Reading a nanobody interface through its mutations

The target is a Clan AA aspartic protease from Clostridia.

Target sequence: MHSYEYPYIDLSISVGKYKENVHAYIDTGFEGYIVLPENYVEKIGSPAFISNWEVADGALVAAAEYIGTIVIPDIGFTLMARITCLGNEILIGRAVIDHLRLIFDRGRQVIIYND

Starting nanobody sequence: EVQLVESGGGLVQPGGSLRLSCAASGFTFSSYIMYWVRQAPGKGLEWVSEIGPSSSDKKYPDSVKGRFTISRDNAKNTLYLQMNSLRPEDTAVYYCAKEGMPLYRPGKDYRGQGTLVTVSS

Every structure and binding effect described here is a computer prediction, not a measurement.

Binder Pro102, in the CDR3 loop, rests against target Phe77 and His99. How would mutating proline 102 to tryptophan change the interaction?

Result: It is predicted to weaken it, so the starting design remains the baseline, the best design so far. The variant cannot be placed reliably on the target, perhaps because tryptophan is too bulky here.

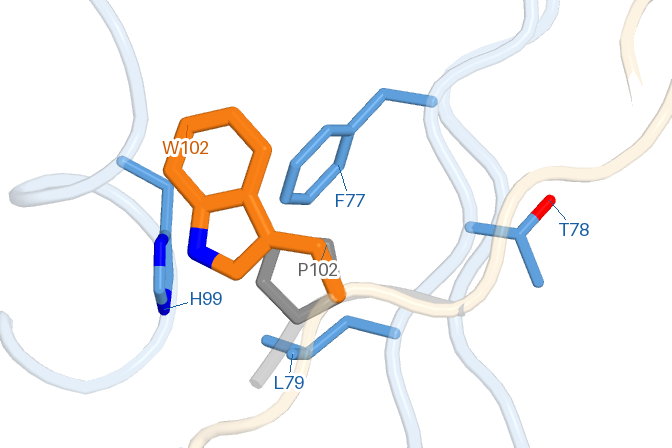
Proline 102 (gray) to tryptophan (orange), overlaid on the earlier pose, with target Phe77, Thr78, Leu79 and His99 in blue. Here and below, any dashes link polar atoms that lie close in one sampled model; the text follows the consensus of the predictions, so the two can differ.

In the binder, Tyr35 (CDR1) touches target Met80, Lys59 (CDR2) lies against target Phe49 near the positive Arg82, and Tyr104 (CDR3) shares a backbone hydrogen bond with target Thr78. What is the binding outcome of tyrosine 35 to asparagine, lysine 59 to isoleucine and tyrosine 104 to glutamate together?

Result: A large predicted improvement, and all three enter the baseline. The nanobody shifts: its Asn35 and Glu50 hydrogen-bond to target Tyr33 and its Glu99 meets target Ala95, while some packing on target Ala48 and Phe77 goes. Ile59 keeps the Phe49 contact, and Glu104 only grazes the target. The new bonds and the removal of a repulsive charge plausibly help, but no single mutation can be credited.

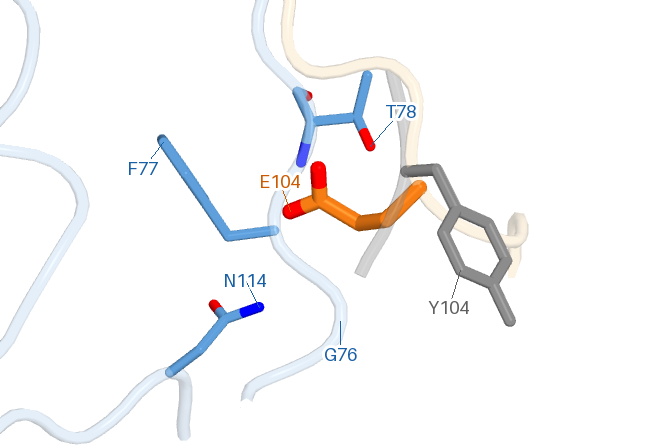
Tyrosine 104 to glutamate, with target Gly76, Phe77, Thr78 and Asn114.

Binder Pro53 (CDR2) brushes target Glu31. In CDR3, Glu99 contacts target Ala95 and Asp98 and bonds through its backbone to target His99, while Pro102 now touches target Leu79 and His99. Is binding lost with proline 53 to lysine, glutamate 99 to leucine and proline 102 to aspartate?

Result: Yes, predicted binding declines sharply, and the baseline stands. No dependable complex emerges, so the contacts cannot say which mutation is responsible.

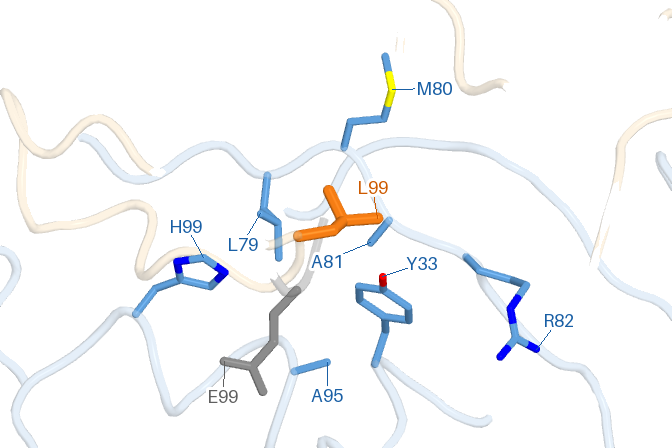
Glutamate 99 to leucine, overlaid on the earlier pose, with target residues including Tyr33, Ala95 and His99.

Binder Lys98, at the base of CDR3, makes only glancing contact with target His99. Would the lysine 98 to alanine variant be a stronger or a weaker candidate?

Result: Much weaker, by prediction, so it is dropped. Ala98 has no lasting target contact, the nanobody moves, and its Asn35 and Glu50 lose their hold on target Tyr33. The lysine may act indirectly by supporting the loop's shape.

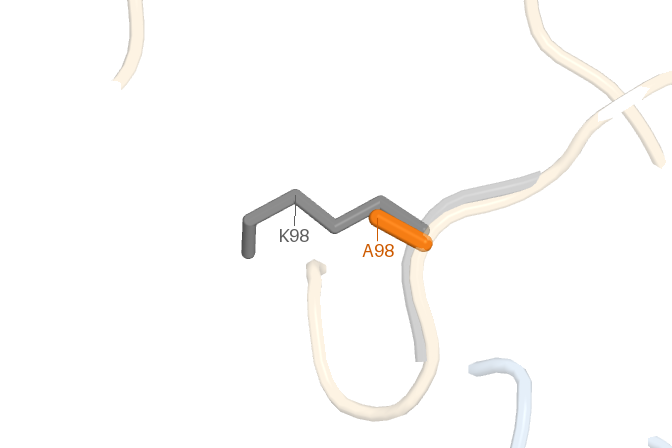
Lysine 98 to alanine, with the earlier binder overlaid on the new pose and no target residue close enough to draw.

Binder Pro102 still sits against target Leu79 and His99. Does proline 102 to isoleucine reduce affinity?

Result: No, predicted affinity increases, and Ile102 joins the baseline. It contacts target Phe77 and His99. Further along the loop, Glu104 gains a backbone bond with target Thr78, Arg105 bonds to the backbone of target His99, and Pro106 meets target Gly76. Isoleucine probably offers a suitable nonpolar shape while freeing the backbone from proline's ring.

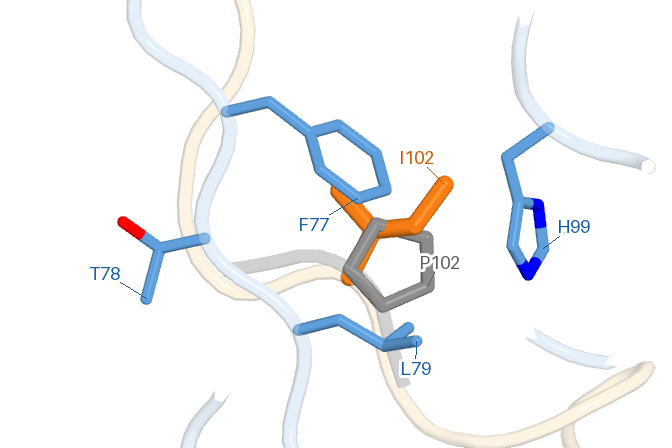
Proline 102 to isoleucine, with target Phe77, Thr78, Leu79 and His99.

With binder Ile102 lying against target Phe77 and His99, how would isoleucine 102 to arginine change the interaction?

Result: It is expected to weaken it, so isoleucine stays. Arg102 keeps both contacts, adds target Leu79 and hydrogen-bonds to target Asn114. However, binder Glu104 rearranges, and the three neighboring contacts gained with isoleucine disappear. The long, charged side chain seems to win its own contacts at the loop's expense.

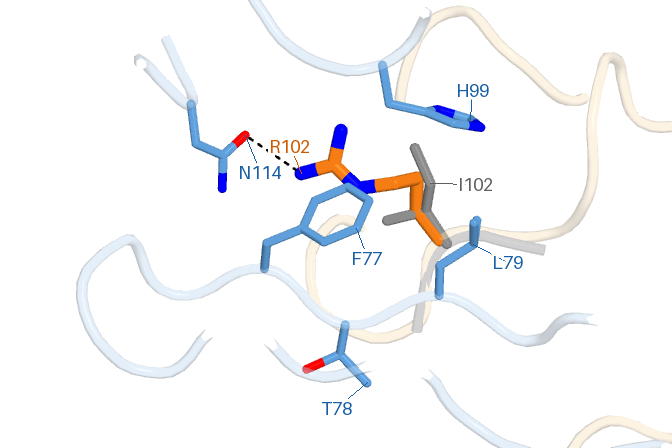
Isoleucine 102 to arginine, with target Phe77, Thr78, Leu79, His99 and Asn114.

Binder Pro106, in CDR3, leans on target Gly76. Is binding lost with proline 106 to glycine?

Result: No, it is predicted to be preserved, and the baseline keeps proline. Gly106 forms a backbone hydrogen bond with the same target residue, which may offset the lost packing.

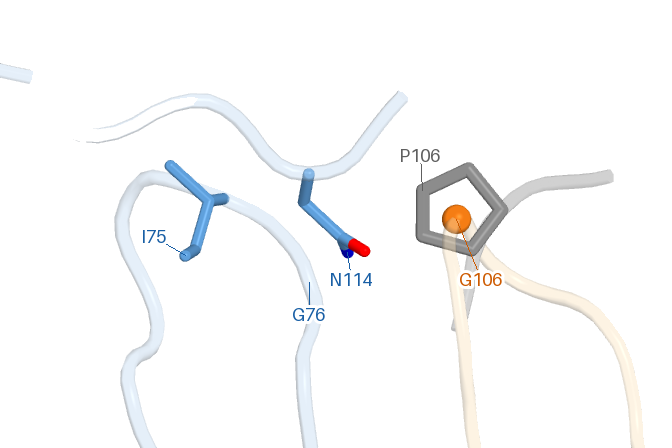
Proline 106 to glycine, with target Ile75, Gly76 and Asn114.

Binder Glu50 (CDR2) touches and hydrogen-bonds to target Tyr33 and forms a salt bridge with target Arg82. Binder Glu99 lies by target Ala95, His99 and the similarly charged Asp98, and binder Pro106 by target Gly76. What is the binding outcome of glutamate 50 to glutamine, glutamate 99 to leucine and proline 106 to glutamine?

Result: A large predicted reduction, and none is kept. The binding arrangement is uncertain. Neutral glutamine cannot form the salt bridge, which is one possible cost among the three mutations.

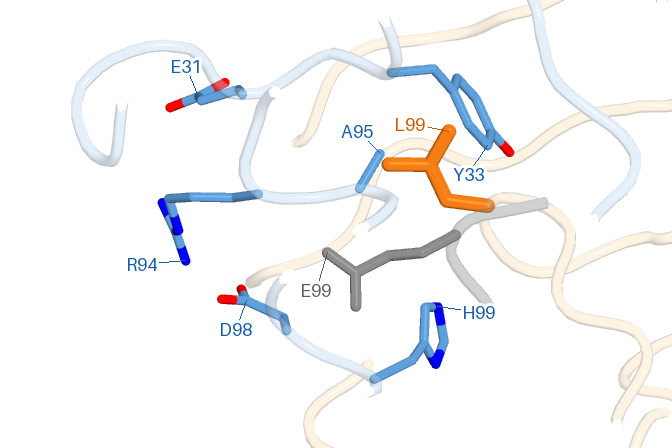
Glutamate 99 to leucine, with target residues including Tyr33, Arg94, Ala95, Asp98 and His99.

Binder Asn35 bonds to target Tyr33, binder Glu99 meets the target helix around Ala95, and binder Glu104 holds target Thr78 through a backbone bond and a further hydrogen bond. Would a variant with asparagine 35 to tyrosine, glutamate 99 to leucine and glutamate 104 to tyrosine be a stronger or a weaker candidate?

Result: Far weaker in the prediction, leaving the baseline unchanged. Restoring the two starting tyrosines may undo useful polar contacts, but there is no trustworthy pose to check, and Leu99 could equally be the cause.

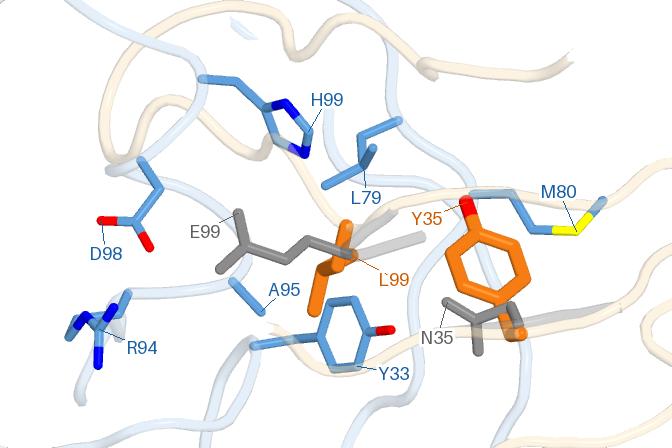
Glutamate 99 to leucine and asparagine 35 to tyrosine, overlaid on the earlier pose, with target residues including Tyr33, Met80, Ala95 and Asp98.

Binder Ser55 (CDR2) has no consistent partner, whereas Glu99 and Glu104 engage the target's helix and Thr78, respectively. Does combining serine 55 to glycine, glutamate 99 to leucine and glutamate 104 to tyrosine reduce affinity?

Result: Yes, predicted affinity falls steeply, with no reliable pose, and the variant is set aside. Every step containing Leu99 fares badly, although leucine removes a like charge near target Asp98. This suggests that Glu99 matters, though it is never mutated alone.

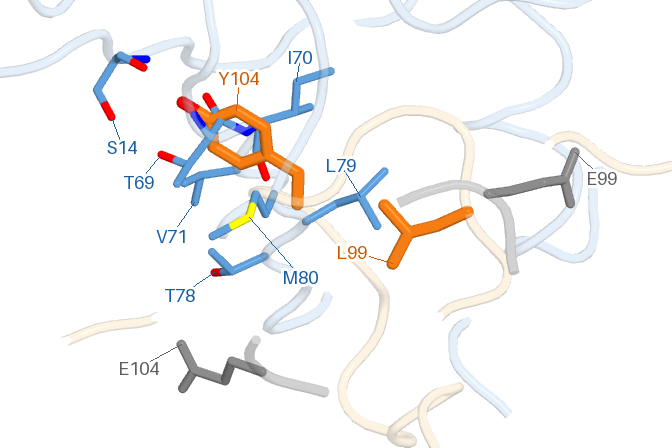
Glutamate 99 to leucine and glutamate 104 to tyrosine, overlaid on the earlier pose, with target residues including Thr69, Thr78, Leu79 and Met80.

Binder Ser31, in CDR1, just reaches target Arg94. How would serine 31 to glycine change the interaction?

Result: It likely would not change it, according to the prediction, and serine stays. Gly31 makes the same faint contact, so the hydroxyl appears to contribute little.

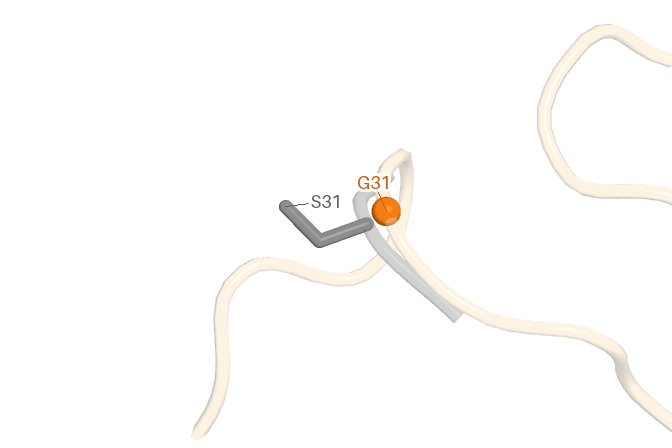
Serine 31 to glycine, with no target residue near enough to draw.

Binder Tyr32 (CDR1) skims target Arg94 and Asp98, and binder Glu50 links target Tyr33 and Arg82. In CDR3, Leu103 pairs its backbone with target Thr78 and nestles against that residue and target Met80. Is binding lost with tyrosine 32 to isoleucine, glutamate 50 to serine and leucine 103 to tyrosine?

Result: Yes, computed binding drops greatly, and the baseline holds. Without a credible complex the reasons are tentative: serine lacks glutamate's reach and charge, and tyrosine may crowd the leucine's site.

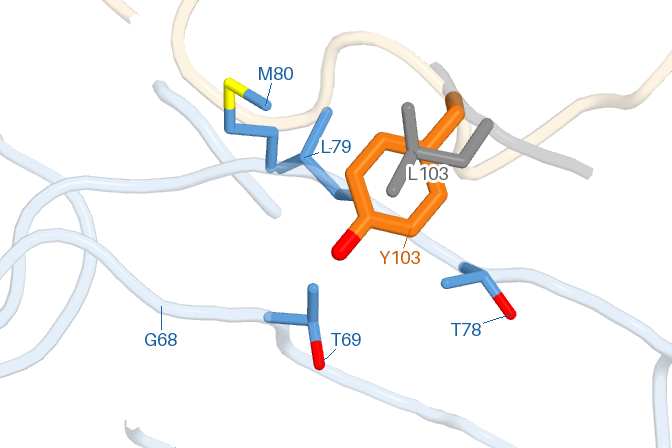
Leucine 103 to tyrosine, overlaid on the earlier pose, with target Gly68, Thr69, Thr78, Leu79 and Met80.

Binder Pro53 lightly touches target Glu31, binder Ile59 rests on target Phe49 and Arg82, and binder Glu104 bonds to target Thr78. What is the binding outcome of proline 53 to lysine, isoleucine 59 to lysine and glutamate 104 to tyrosine?

Result: A large computed reduction, so none carries forward. Lys53 finds no stable partner, Lys59 retains target Phe49, and Tyr104 keeps the backbone bond. The nanobody shifts and regains contacts like those of the starting design, while its Asn35 and Glu50 leave target Tyr33. That loss is a likely cause, perhaps encouraged by returning a positive charge near target Arg82.

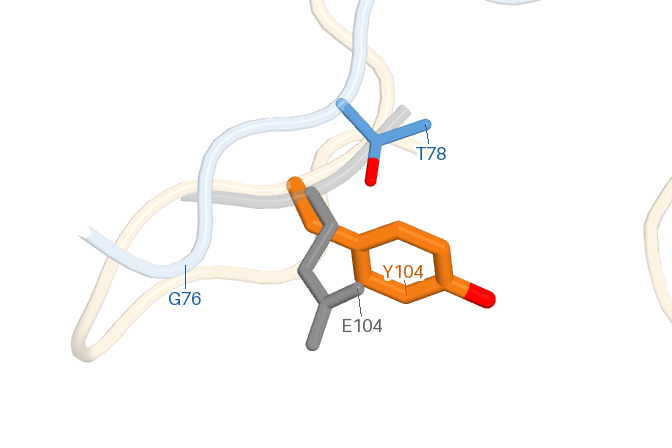
Glutamate 104 to tyrosine, with target Gly76 and Thr78.

Binder Ser31 and Tyr32 graze target Arg94, the tyrosine also reaching target Asp98, and binder Lys98 grazes target His99. Would a variant with serine 31 to glycine, tyrosine 32 to glycine and lysine 98 to leucine be a stronger or a weaker candidate?

Result: Much weaker, as modelled, with no settled pose, and it is discarded. Gly31 alone is neutral, whereas replacing Lys98 with alanine is costly. Losing the lysine is therefore a reasonable suspect, though adjacent glycines could also loosen CDR1.

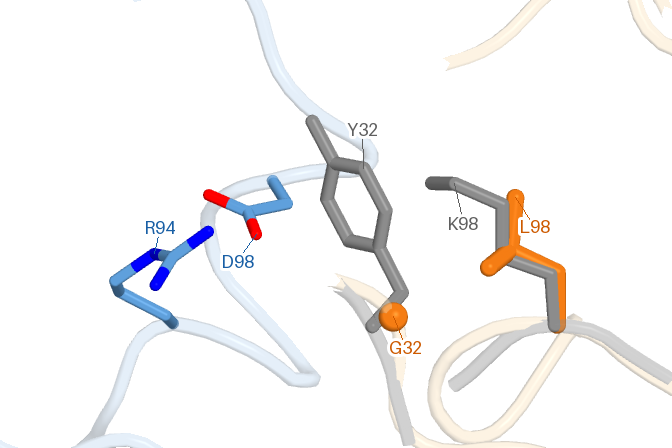
Tyrosine 32 to glycine and lysine 98 to leucine, overlaid on the earlier pose, with target Arg94 and Asp98.

Binder Met101, in CDR3, shares a backbone hydrogen bond with target Met80. Does methionine 101 to tryptophan reduce affinity?

Result: Yes, predicted affinity decreases, and methionine remains. Trp101 keeps the backbone bond, so the contacts do not explain the decline.

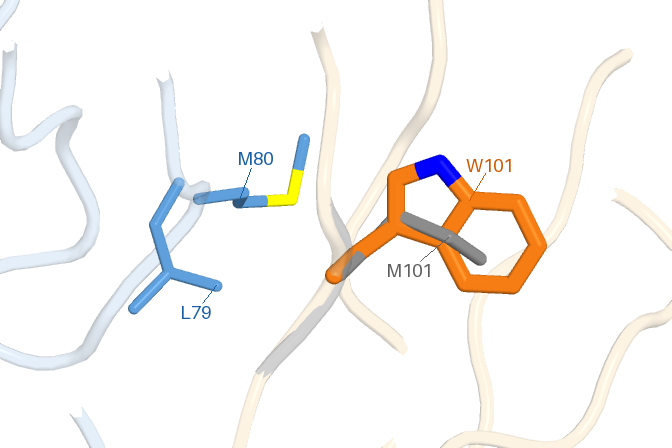
Methionine 101 to tryptophan, with target Leu79 and Met80.

Binder Ile102 offers a nonpolar surface to target Phe77 and His99. How would isoleucine 102 to histidine change the interaction?

Result: It is predicted to weaken it greatly, so isoleucine is retained. His102 keeps both contacts and hydrogen-bonds to target His99, and CDR1 and CDR2 pick up contacts too. Yet binder Glu50 stops packing against target Tyr33, and binder Glu99 and Gly100 lose their backbone bonds to target His99 and Tyr33. The polar ring may draw the loop out of a better arrangement.

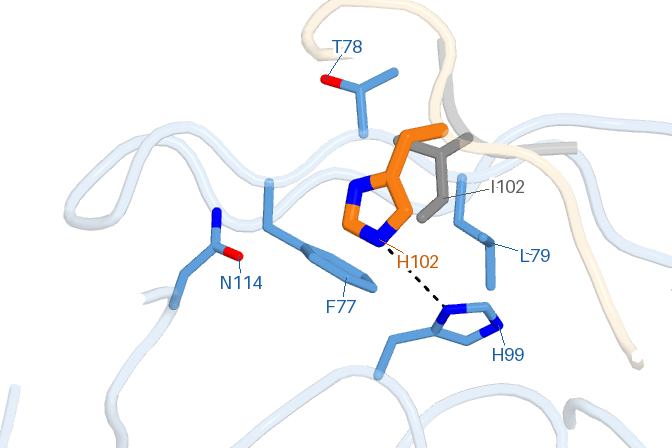
Isoleucine 102 to histidine, with target Phe77, Thr78, Leu79, His99 and Asn114.

Binder Ser31 has only marginal contact with the positively charged target Arg94. Is binding lost with serine 31 to glutamate?

Result: No, predicted binding is preserved, and the baseline is unchanged. Glu31 forms no persistent contact, so an opposite charge nearby evidently does not guarantee a salt bridge.

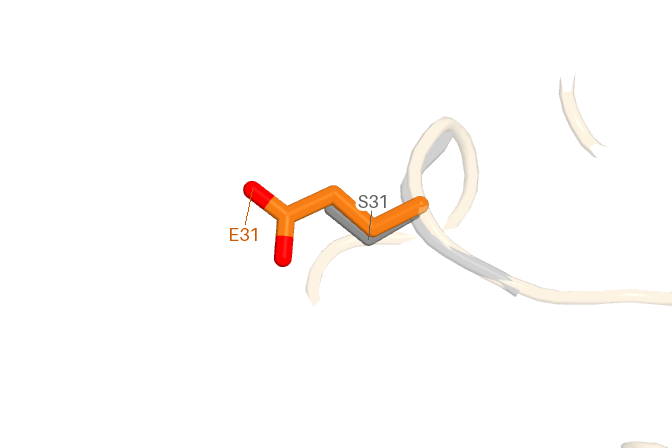
Serine 31 to glutamate, with no target residue close enough to show.

The best design overall carries tyrosine 35 to asparagine, lysine 59 to isoleucine, proline 102 to isoleucine and tyrosine 104 to glutamate. It is predicted to bind far better than the start, with a confidently modelled interface.

Final nanobody sequence: EVQLVESGGGLVQPGGSLRLSCAASGFTFSSYIMNWVRQAPGKGLEWVSEIGPSSSDKIYPDSVKGRFTISRDNAKNTLYLQMNSLRPEDTAVYYCAKEGMILERPGKDYRGQGTLVTVSS

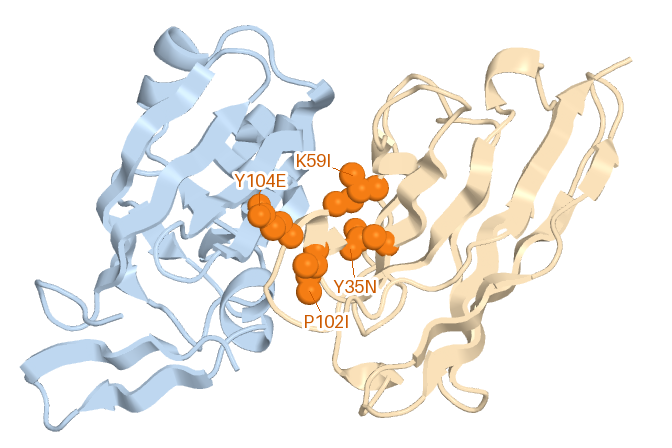
The final complex, with the target pale blue, the binder pale orange and the side chains that differ from the start as orange spheres.

The predictions favor a binder that engages target Tyr33 while laying CDR3 along the target strand from Gly76 to Met80. Around Tyr33, they favor a small polar Asn35, a backbone bond from Gly100, packing from binder Ile33, and an acidic Glu50 that also pairs with target Arg82. Nearby, the binder's hydrophobic Val37, Trp47 and Ile59 cover target Met80, Ile67 and Phe49. Along the strand, binder Met101, Leu103 and Glu104 supply backbone hydrogen bonds, and position 102 does best with the medium-sized, nonpolar isoleucine against target Phe77 and His99.

The predictions disfavor tryptophan at binder position 101 or 102, arginine or histidine at 102, and removing Lys98. Combined mutations also argue, less directly, for keeping Glu50 and Glu99 and avoiding lysine at 59. Binder positions 31 and 106 tolerate the single mutations tried, without gain. Above all, the predictions favor preserving the contacts around target Tyr33 and the strand's backbone bonds over adding contacts that disturb them.